# Engineering a nanobody against UPF0102 protein DBY42_05730

The target is UPF0102 protein DBY42_05730, from Bacillota.

Target sequence: MDNQSKGKRGEALAEAYLVEHGYWILARRYRCQRGENDLIAQRGNTLCFCEVKARSGLRYGSGAEAVTRTKRVAATQAAMHYLMEHPHQGPLRFDVLEVDLSTGQVRHIPSAFEAVLD

Starting nanobody, numbered sequentially rather than by an antibody scheme: QVQLQESGGGLVQPGGSLRLSCAASGSISSFPQMGWYRQPPGKQREWVATIFGYGSTLYADSVKGRFAISRDNAKNTVYLQMNDLKPEDTAVYYCNARPPPSESWGQGTQVTVSS

Co-folded model of the target and the binder:
Amino acid sequence: MDNQSKGKRGEALAEAYLVEHGYWILARRYRCQRGENDLIAQRGNTLCFCEVKARSGLRYGSGAEAVTRTKRVAATQAAMHYLMEHPHQGPLRFDVLEVDLSTGQVRHIPSAFEAVLD
Amino acid sequence: QVQLQESGGGLVQPGGSLRLSCAASGSISSFPQMGWYRQPPGKQREWVATIFGYGSTLYADSVKGRFAISRDNAKNTVYLQMNDLKPEDTAVYYCNARPPPSESWGQGTQVTVSS
């Protein structure tokens, strides 16, 4: 299966999950020179920078594969860029959404990693 | 701040149809997301449908294939077409727009499906 097609379907399923659970989708594939966030969403006063991990079925190991330091740096840089353009008063969070493409099920992992400010 | 007002509710027999309207006091063309929710008697408010600014729509499983959300930016109105209504659809229906802190909700319109 094409990785680009898995990514697009995974993001669509994650988006639907978040909306169903009371989130507003503020941005999709938000990019700056130094990073990217797959989805930026908000529920209540909490702003969430989300990474989407799509898979074609059950995977062995932890349900939350570690987000590499490089990816965490990139996500943090994009989040900082977003906040300069869209100031936010309230809690910030980095989340992972794991999507099982075979079932359409989404596992939402709030606070999956911390910002990397080095 | 945008004010929202729902209309179109009423009493309908099972299998019937209603079209709800959500009129906004200002332009909705830049809103990235608007939605419909409902509160059945004695239950918490639940999500029904969402429409995005780019036109994509999402539905709760309980209403898929029976309900259709649409928007008319020229009239600043979002609609919920409800077909094949069932007693379980009885609720106060609310529309909402814009994320916090600018989130707006209508006052609600009653839909009663009487067997």

All structures and changes in binding described here are computed predictions, not measurements.

## 1. Candidate Y54W+P99I

Predicted binding strength for Y54W+P99I is far lower than for the starting design, which remains the baseline. In that design, Y54 in the binder's CDR2 loop hydrogen-bonds to target E15 and R28, while P99 in CDR3 rests against target W24 and L26. Tryptophan lacks tyrosine's hydroxyl, and isoleucine lacks proline's backbone-restraining ring. Either loss could matter, but the candidate has no reliable modelled pose to inspect.

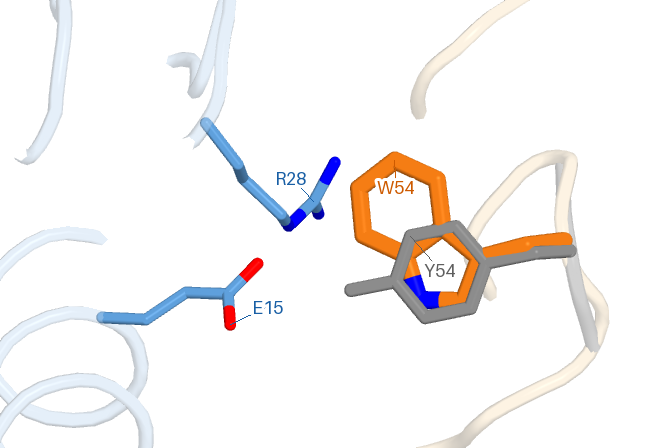
Y54W overlaid on the baseline pose near target E15 and R28, with the old side chain gray, the new one orange and target residues blue. Dashes in these pictures mark polar contacts in a single prediction; a bond that most other predictions lack is treated as absent in the text.

## 2. Candidate Y54K+R98F

Y54K+R98F behaves in the model as a severely compromised binder, with no dependable placement on the target. Lysine replaces the hydrogen-bonding ring of binder Y54 with a positive charge that target R28 might repel. R98 in CDR3 only grazes target W24, which makes the lysine the likelier cause, although neither swap is tested alone.

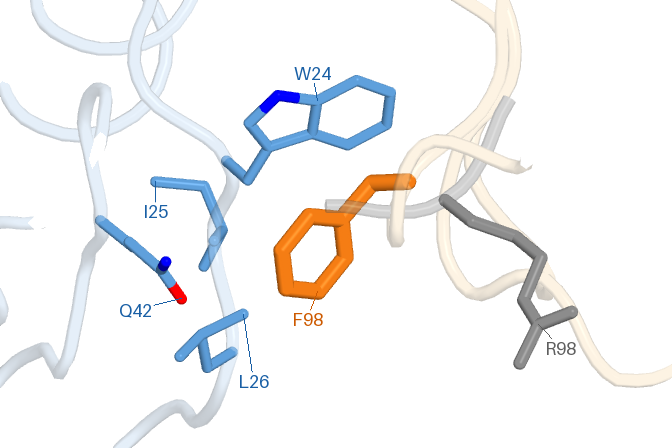
R98F overlaid on the baseline pose, beside target W24, I25, L26 and Q42.

## 3. Candidate T50N+Y54F

After T50N+Y54F, predicted affinity is sharply reduced. Phenylalanine keeps the ring at binder position 54 but cannot make tyrosine's hydrogen bonds to target E15 and R28. Asparagine, meanwhile, puts a polar amide where T50 in CDR2 meets the nonpolar target V19. No convincing complex emerges, and both swaps may contribute.

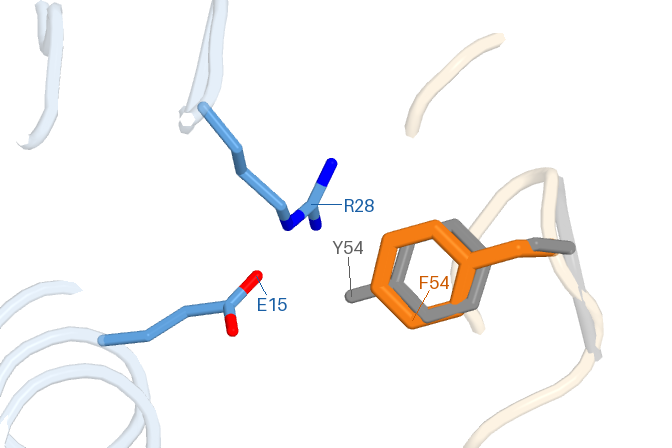
Y54F superimposed on the baseline pose, with target E15 and R28.

## 4. Candidate T50Y+Y54N

Judged against the baseline, T50Y+Y54N confers greatly diminished predicted binding. A large tyrosine may not fit where the compact binder T50 touches V19 on the target helix. Asparagine may be too short to span target E15 and R28 as binder Y54 does. Both explanations are inferred from the old contacts, since the new pose is uncertain.

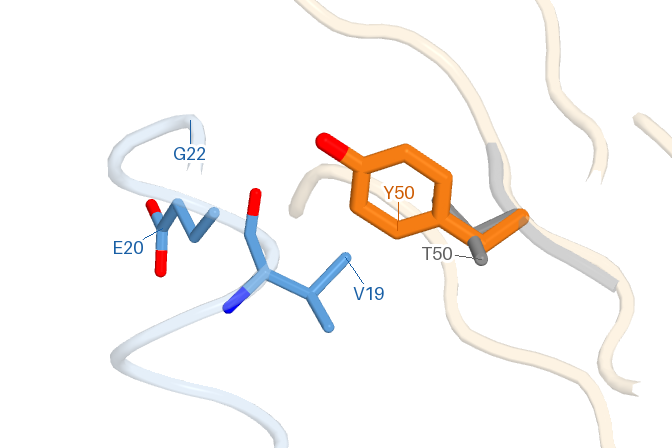
T50Y overlaid on the baseline pose, near target V19, E20 and G22.

## 5. Candidate F52Y+N96R

The expectation is that F52Y+N96R weakens binding severely. F52 in CDR2 lies against target E15, V19 and I25, and N96 in CDR3 against target W24. An added hydroxyl and a long, charged arginine could each be costly to bury on this largely nonpolar surface. Without a trustworthy pose, their new contacts are unknown.

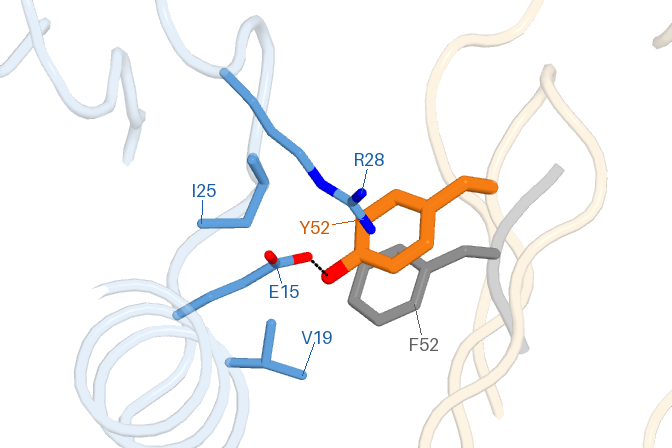
F52Y among target E15, V19, I25 and R28.

## 6. Candidate Y54D+P99V

Modelled binding strength for Y54D+P99V falls far below the baseline, and the pose is unresolved. Aspartate brings a negative charge to binder position 54, where target R28 could attract it and target E15 repel it. Valine removes the binder proline that lies on target W24 and L26 and may loosen CDR3. The pair does not reveal what each swap costs.

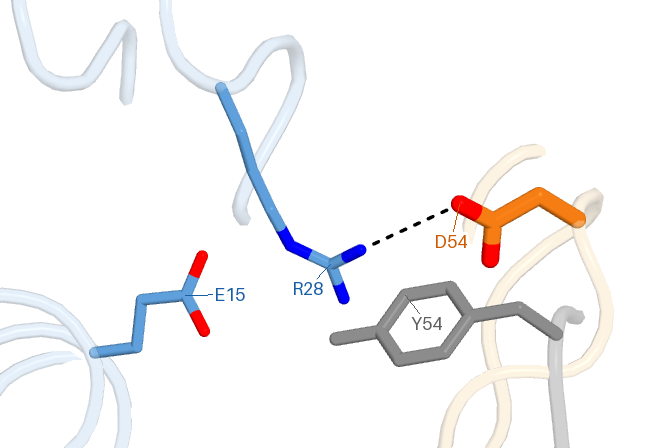
Y54D beside target E15 and R28.

## 7. Candidate N96F+P99M

N96F+P99M is predicted to be a much poorer binder. Binder N96 and P99 both sit against target W24, and larger hydrophobic residues might seem good partners for its indole ring. Yet no credible complex results, perhaps because CDR3 needs its compact shape more than extra nonpolar surface.

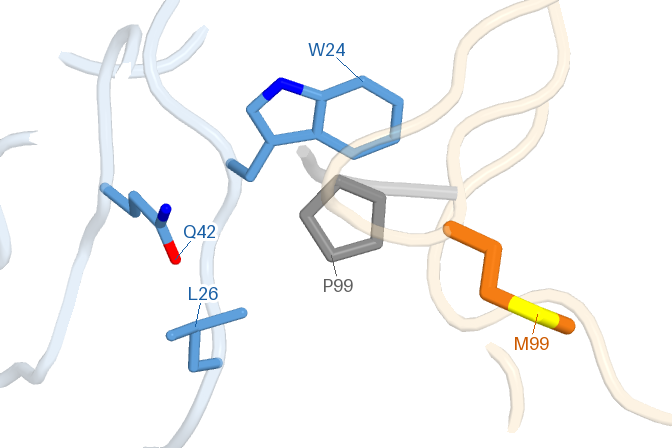
P99M near target W24, L26 and Q42.

## 8. Candidate F52K+P100N

Computed affinity after F52K+P100N is greatly reduced, and the binder's placement is unclear. Lysine brings a charge to where binder F52 covers target V19 and I25. P100 in CDR3 contacts target W24 and G44, and its backbone hydrogen-bonds to target Q42. The more flexible, polar asparagine may fail to preserve that fit.

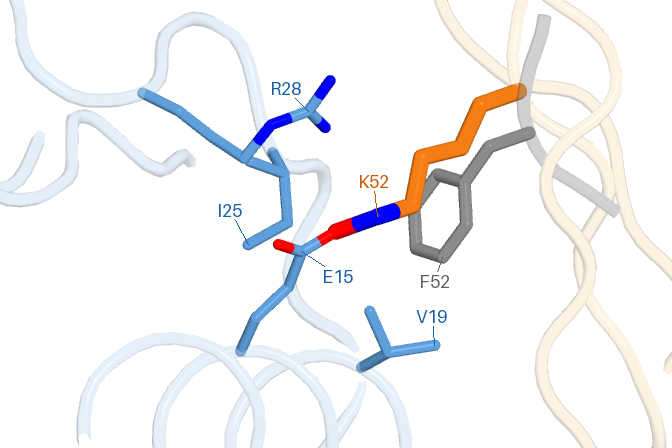
F52K with target E15, V19, I25 and R28.

## 9. Candidate P99V+P100N

Relative to the baseline, P99V+P100N confers much weaker modelled binding. Both of the adjacent CDR3 prolines that lean on target W24 are gone, and no reliable pose remains. Because proline limits backbone motion, the pair plausibly holds the loop in a shape ready to meet the target.

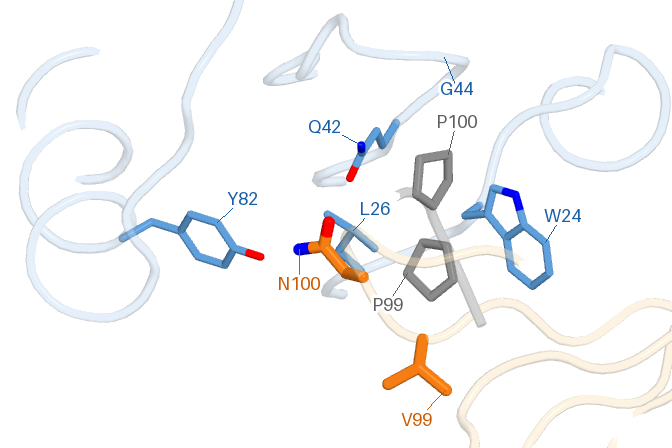
P99V+P100N overlaid on the baseline pose, with target W24, L26, Q42 and G44.

## 10. Candidate Y54R+L58M

The prediction is that Y54R+L58M weakens binding greatly. Arginine replaces binder Y54 next to target R28, where like charges may repel, as suggested for lysine. Methionine is a milder change for L58 in CDR2, which touches target A16 and V19. With the swaps paired and the pose in doubt, neither can be singled out.

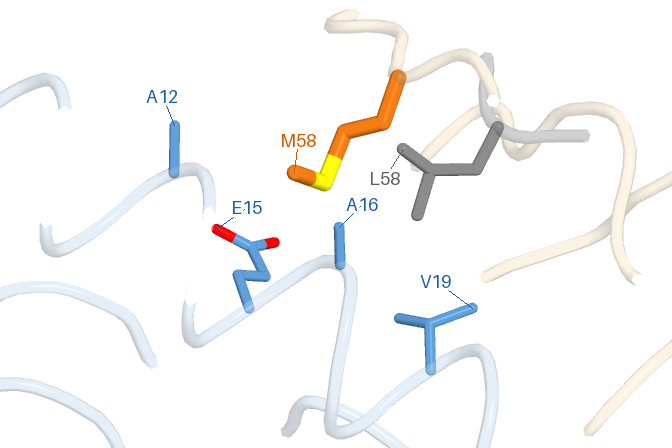
L58M beside target A12, E15, A16 and V19.

## 11. Candidate F52M+L58Y

Predicted binding strength for F52M+L58Y is higher than for the baseline. Binder Y58 keeps leucine's contacts with target A16 and V19, and also lies against target E15 and hydrogen-bonds to it. Binder M52 retains only target I25 from phenylalanine's partners, and binder Y54 loses its hydrogen bond to target R28. The broader grip of Y58 on the helix plausibly outweighs these losses, though its effect is not isolated. This candidate becomes the baseline.

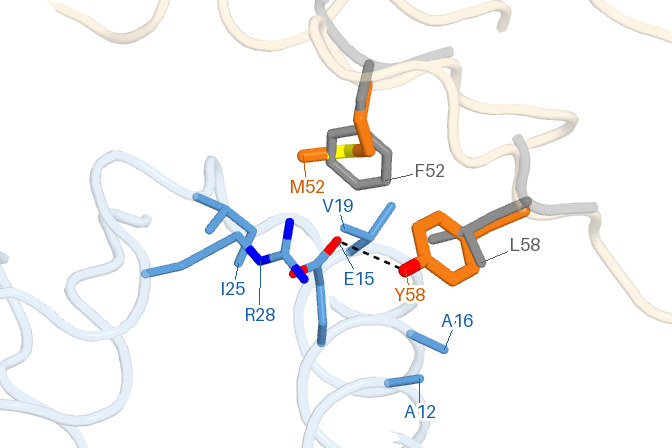
F52M+L58Y with target A12, E15, A16, V19, I25 and R28.

## 12. Candidate P32Q+P100F

P32Q+P100F behaves in the model as a heavily compromised binder with no clear pose, and is set aside. P32 in CDR1 only brushes target I25, although it may shape the backbone next to binder Q33, which hydrogen-bonds to the main chain of target Y23 and I25. Phenylalanine in place of binder P100 could also crowd target W24 and G44 or distort CDR3.

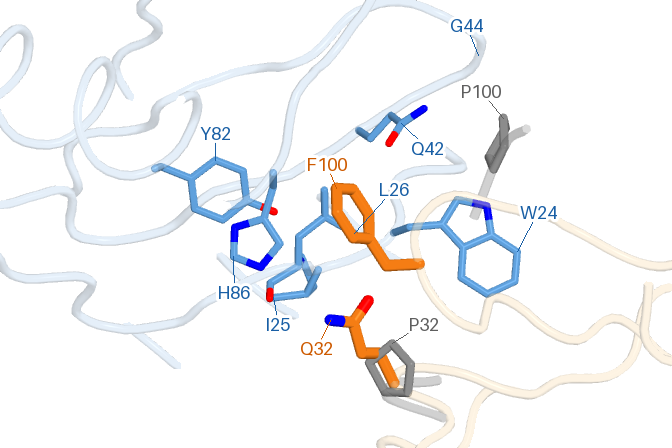
P32Q+P100F superimposed on the baseline pose, near target W24, I25, Q42 and G44.

## 13. Candidate F31S+M34A

After F31S+M34A, predicted affinity is improved. Neither original CDR1 residue makes a lasting contact with the target. Afterwards, binder S31 just skims target W24, and binder A34 still has no stable partner there. Elsewhere, binder P99 loses touch with target L26, and binder P100 loses its backbone hydrogen bond to target Q42. The contacts do not explain the gain, which may be an indirect effect of loop shape. Both swaps join the baseline.

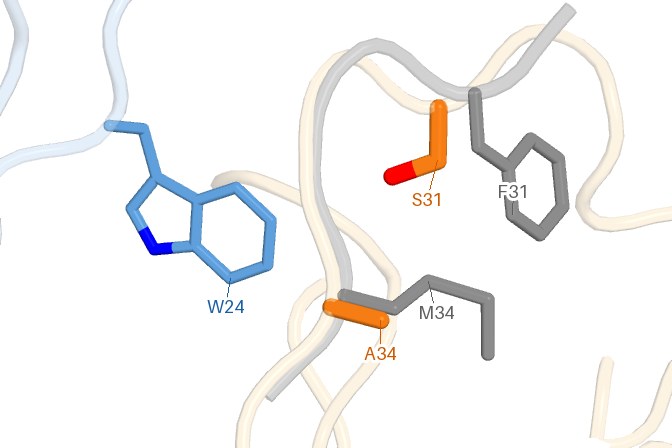
F31S+M34A with target W24.

## 14. Candidate P99V+P100N

Judged against the updated baseline, P99V+P100N confers diminished predicted binding. Binder P99 lies on target W24, whereas V99 makes no persistent contact. Binder P100 meets target W24 and Q42, whereas N100 merely grazes target L26. Binder R98 now reaches target W24 and hydrogen-bonds to target Q42, apparently without making up the loss. The same pair fares poorly in two backgrounds, and the prolines stay.

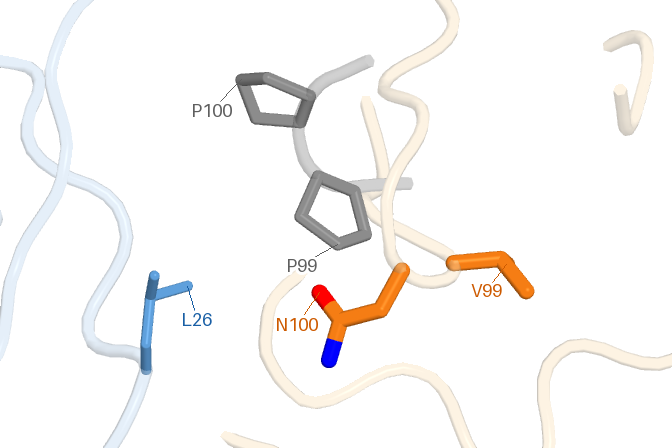
P99V+P100N near target L26, with the baseline binder overlaid on the new pose.

## 15. Candidate T50G+Y58H

T50G+Y58H is expected to weaken binding drastically. Glycine removes the binder side chain that meets target V19. Histidine is shorter than binder Y58 and may not reproduce its hydrogen bond to target E15 or its contact with target A16. Both swaps could loosen the hold on the helix, but there is no dependable pose to confirm this.

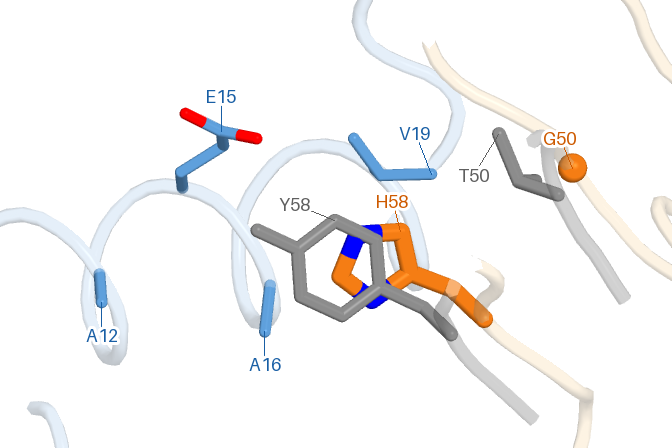
T50G+Y58H beside target A12, E15, A16 and V19.

## 16. Candidate Y58K+E103Y

Computed binding strength for Y58K+E103Y is far below the baseline, and the complex is ill defined. Lysine could in principle pair with target E15, but it lacks the flat ring that binder Y58 lays across target E15 and A16. In CDR3, a bulky tyrosine may disturb the fit of binder E103 against target W24. Neither swap is kept.

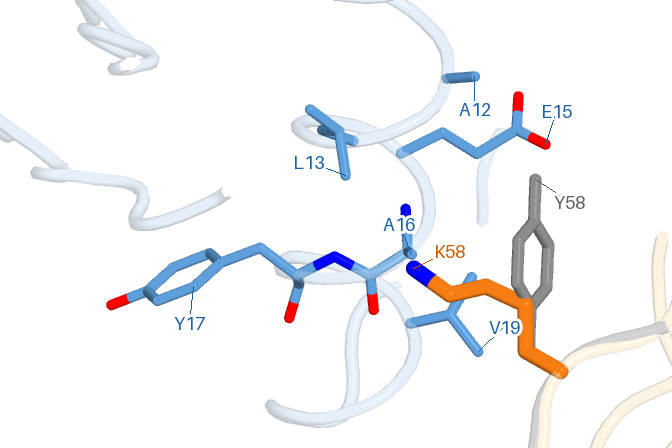
Y58K overlaid on the baseline pose, near target A12, E15, A16 and V19.

## 17. Candidate Y54D+R98F

Y54D+R98F behaves in the model as an improved binder and becomes the baseline. Binder Y54 hydrogen-bonds to target E15 and rests on target R28, and D54 exchanges these contacts for a salt bridge with R28. Binder F98, like the arginine before it, hardly reaches target W24. The salt bridge is therefore the likelier source of the gain, though this is not tested alone.

Both swaps appear earlier in candidates with very poor predicted binding, Y54D alongside P99V and R98F alongside Y54K. Those partners may be responsible. The background may also matter, since binder Y58 now supplies a hydrogen bond to target E15, perhaps freeing position 54 to serve R28.

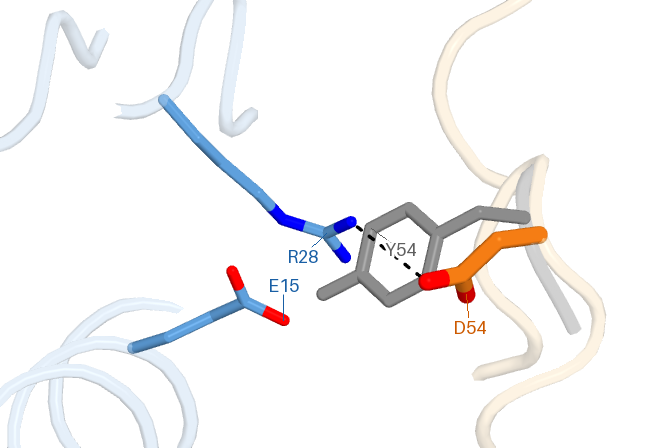
Y54D with target E15 and R28.

## What the target wants from a binder

The best design is candidate 17, which carries F31S+M34A+F52M+Y54D+L58Y+R98F. It has a confidently modelled interface and is predicted to bind far better than the starting nanobody.

Final sequence: QVQLQESGGGLVQPGGSLRLSCAASGSISSSPQAGWYRQPPGKQREWVATIMGDGSTYYADSVKGRFAISRDNAKNTVYLQMNDLKPEDTAVYYCNAFPPPSESWGQGTQVTVSS

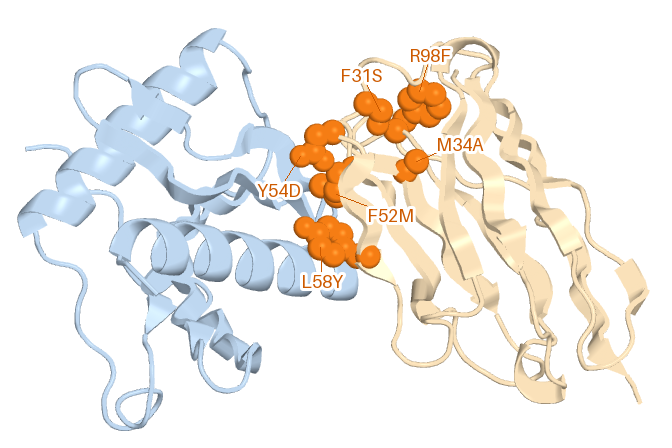
The whole final complex, with the target pale blue, the binder pale orange and side chains that differ from the start as orange spheres.

Along the target helix, the predictions favor tyrosine at binder position 58, covering target A16 and V19 while hydrogen-bonding to target E15. Binder framework residue W47, the compact T50 and the nonpolar M52 also gather around target V19, with M52 reaching target I25. In this setting, an acidic side chain at binder position 54 suits target R28.

Around target W24, the predictions favor retaining binder N96, P99, P100 and E103, the last of which hydrogen-bonds to it in the final design. Binder Q33, never varied, adds hydrogen bonds to the backbone of target Y23 and I25. Smaller residues at binder positions 31 and 34 are favored as a pair, for reasons that remain unclear.

The predictions argue against replacing the binder's prolines at 99 and 100, placing positive charge at 52, 54 or 58, enlarging 96 or 103, and changing T50. Because every candidate carries two swaps, these cautions are firmer for the combinations tried than for any single residue.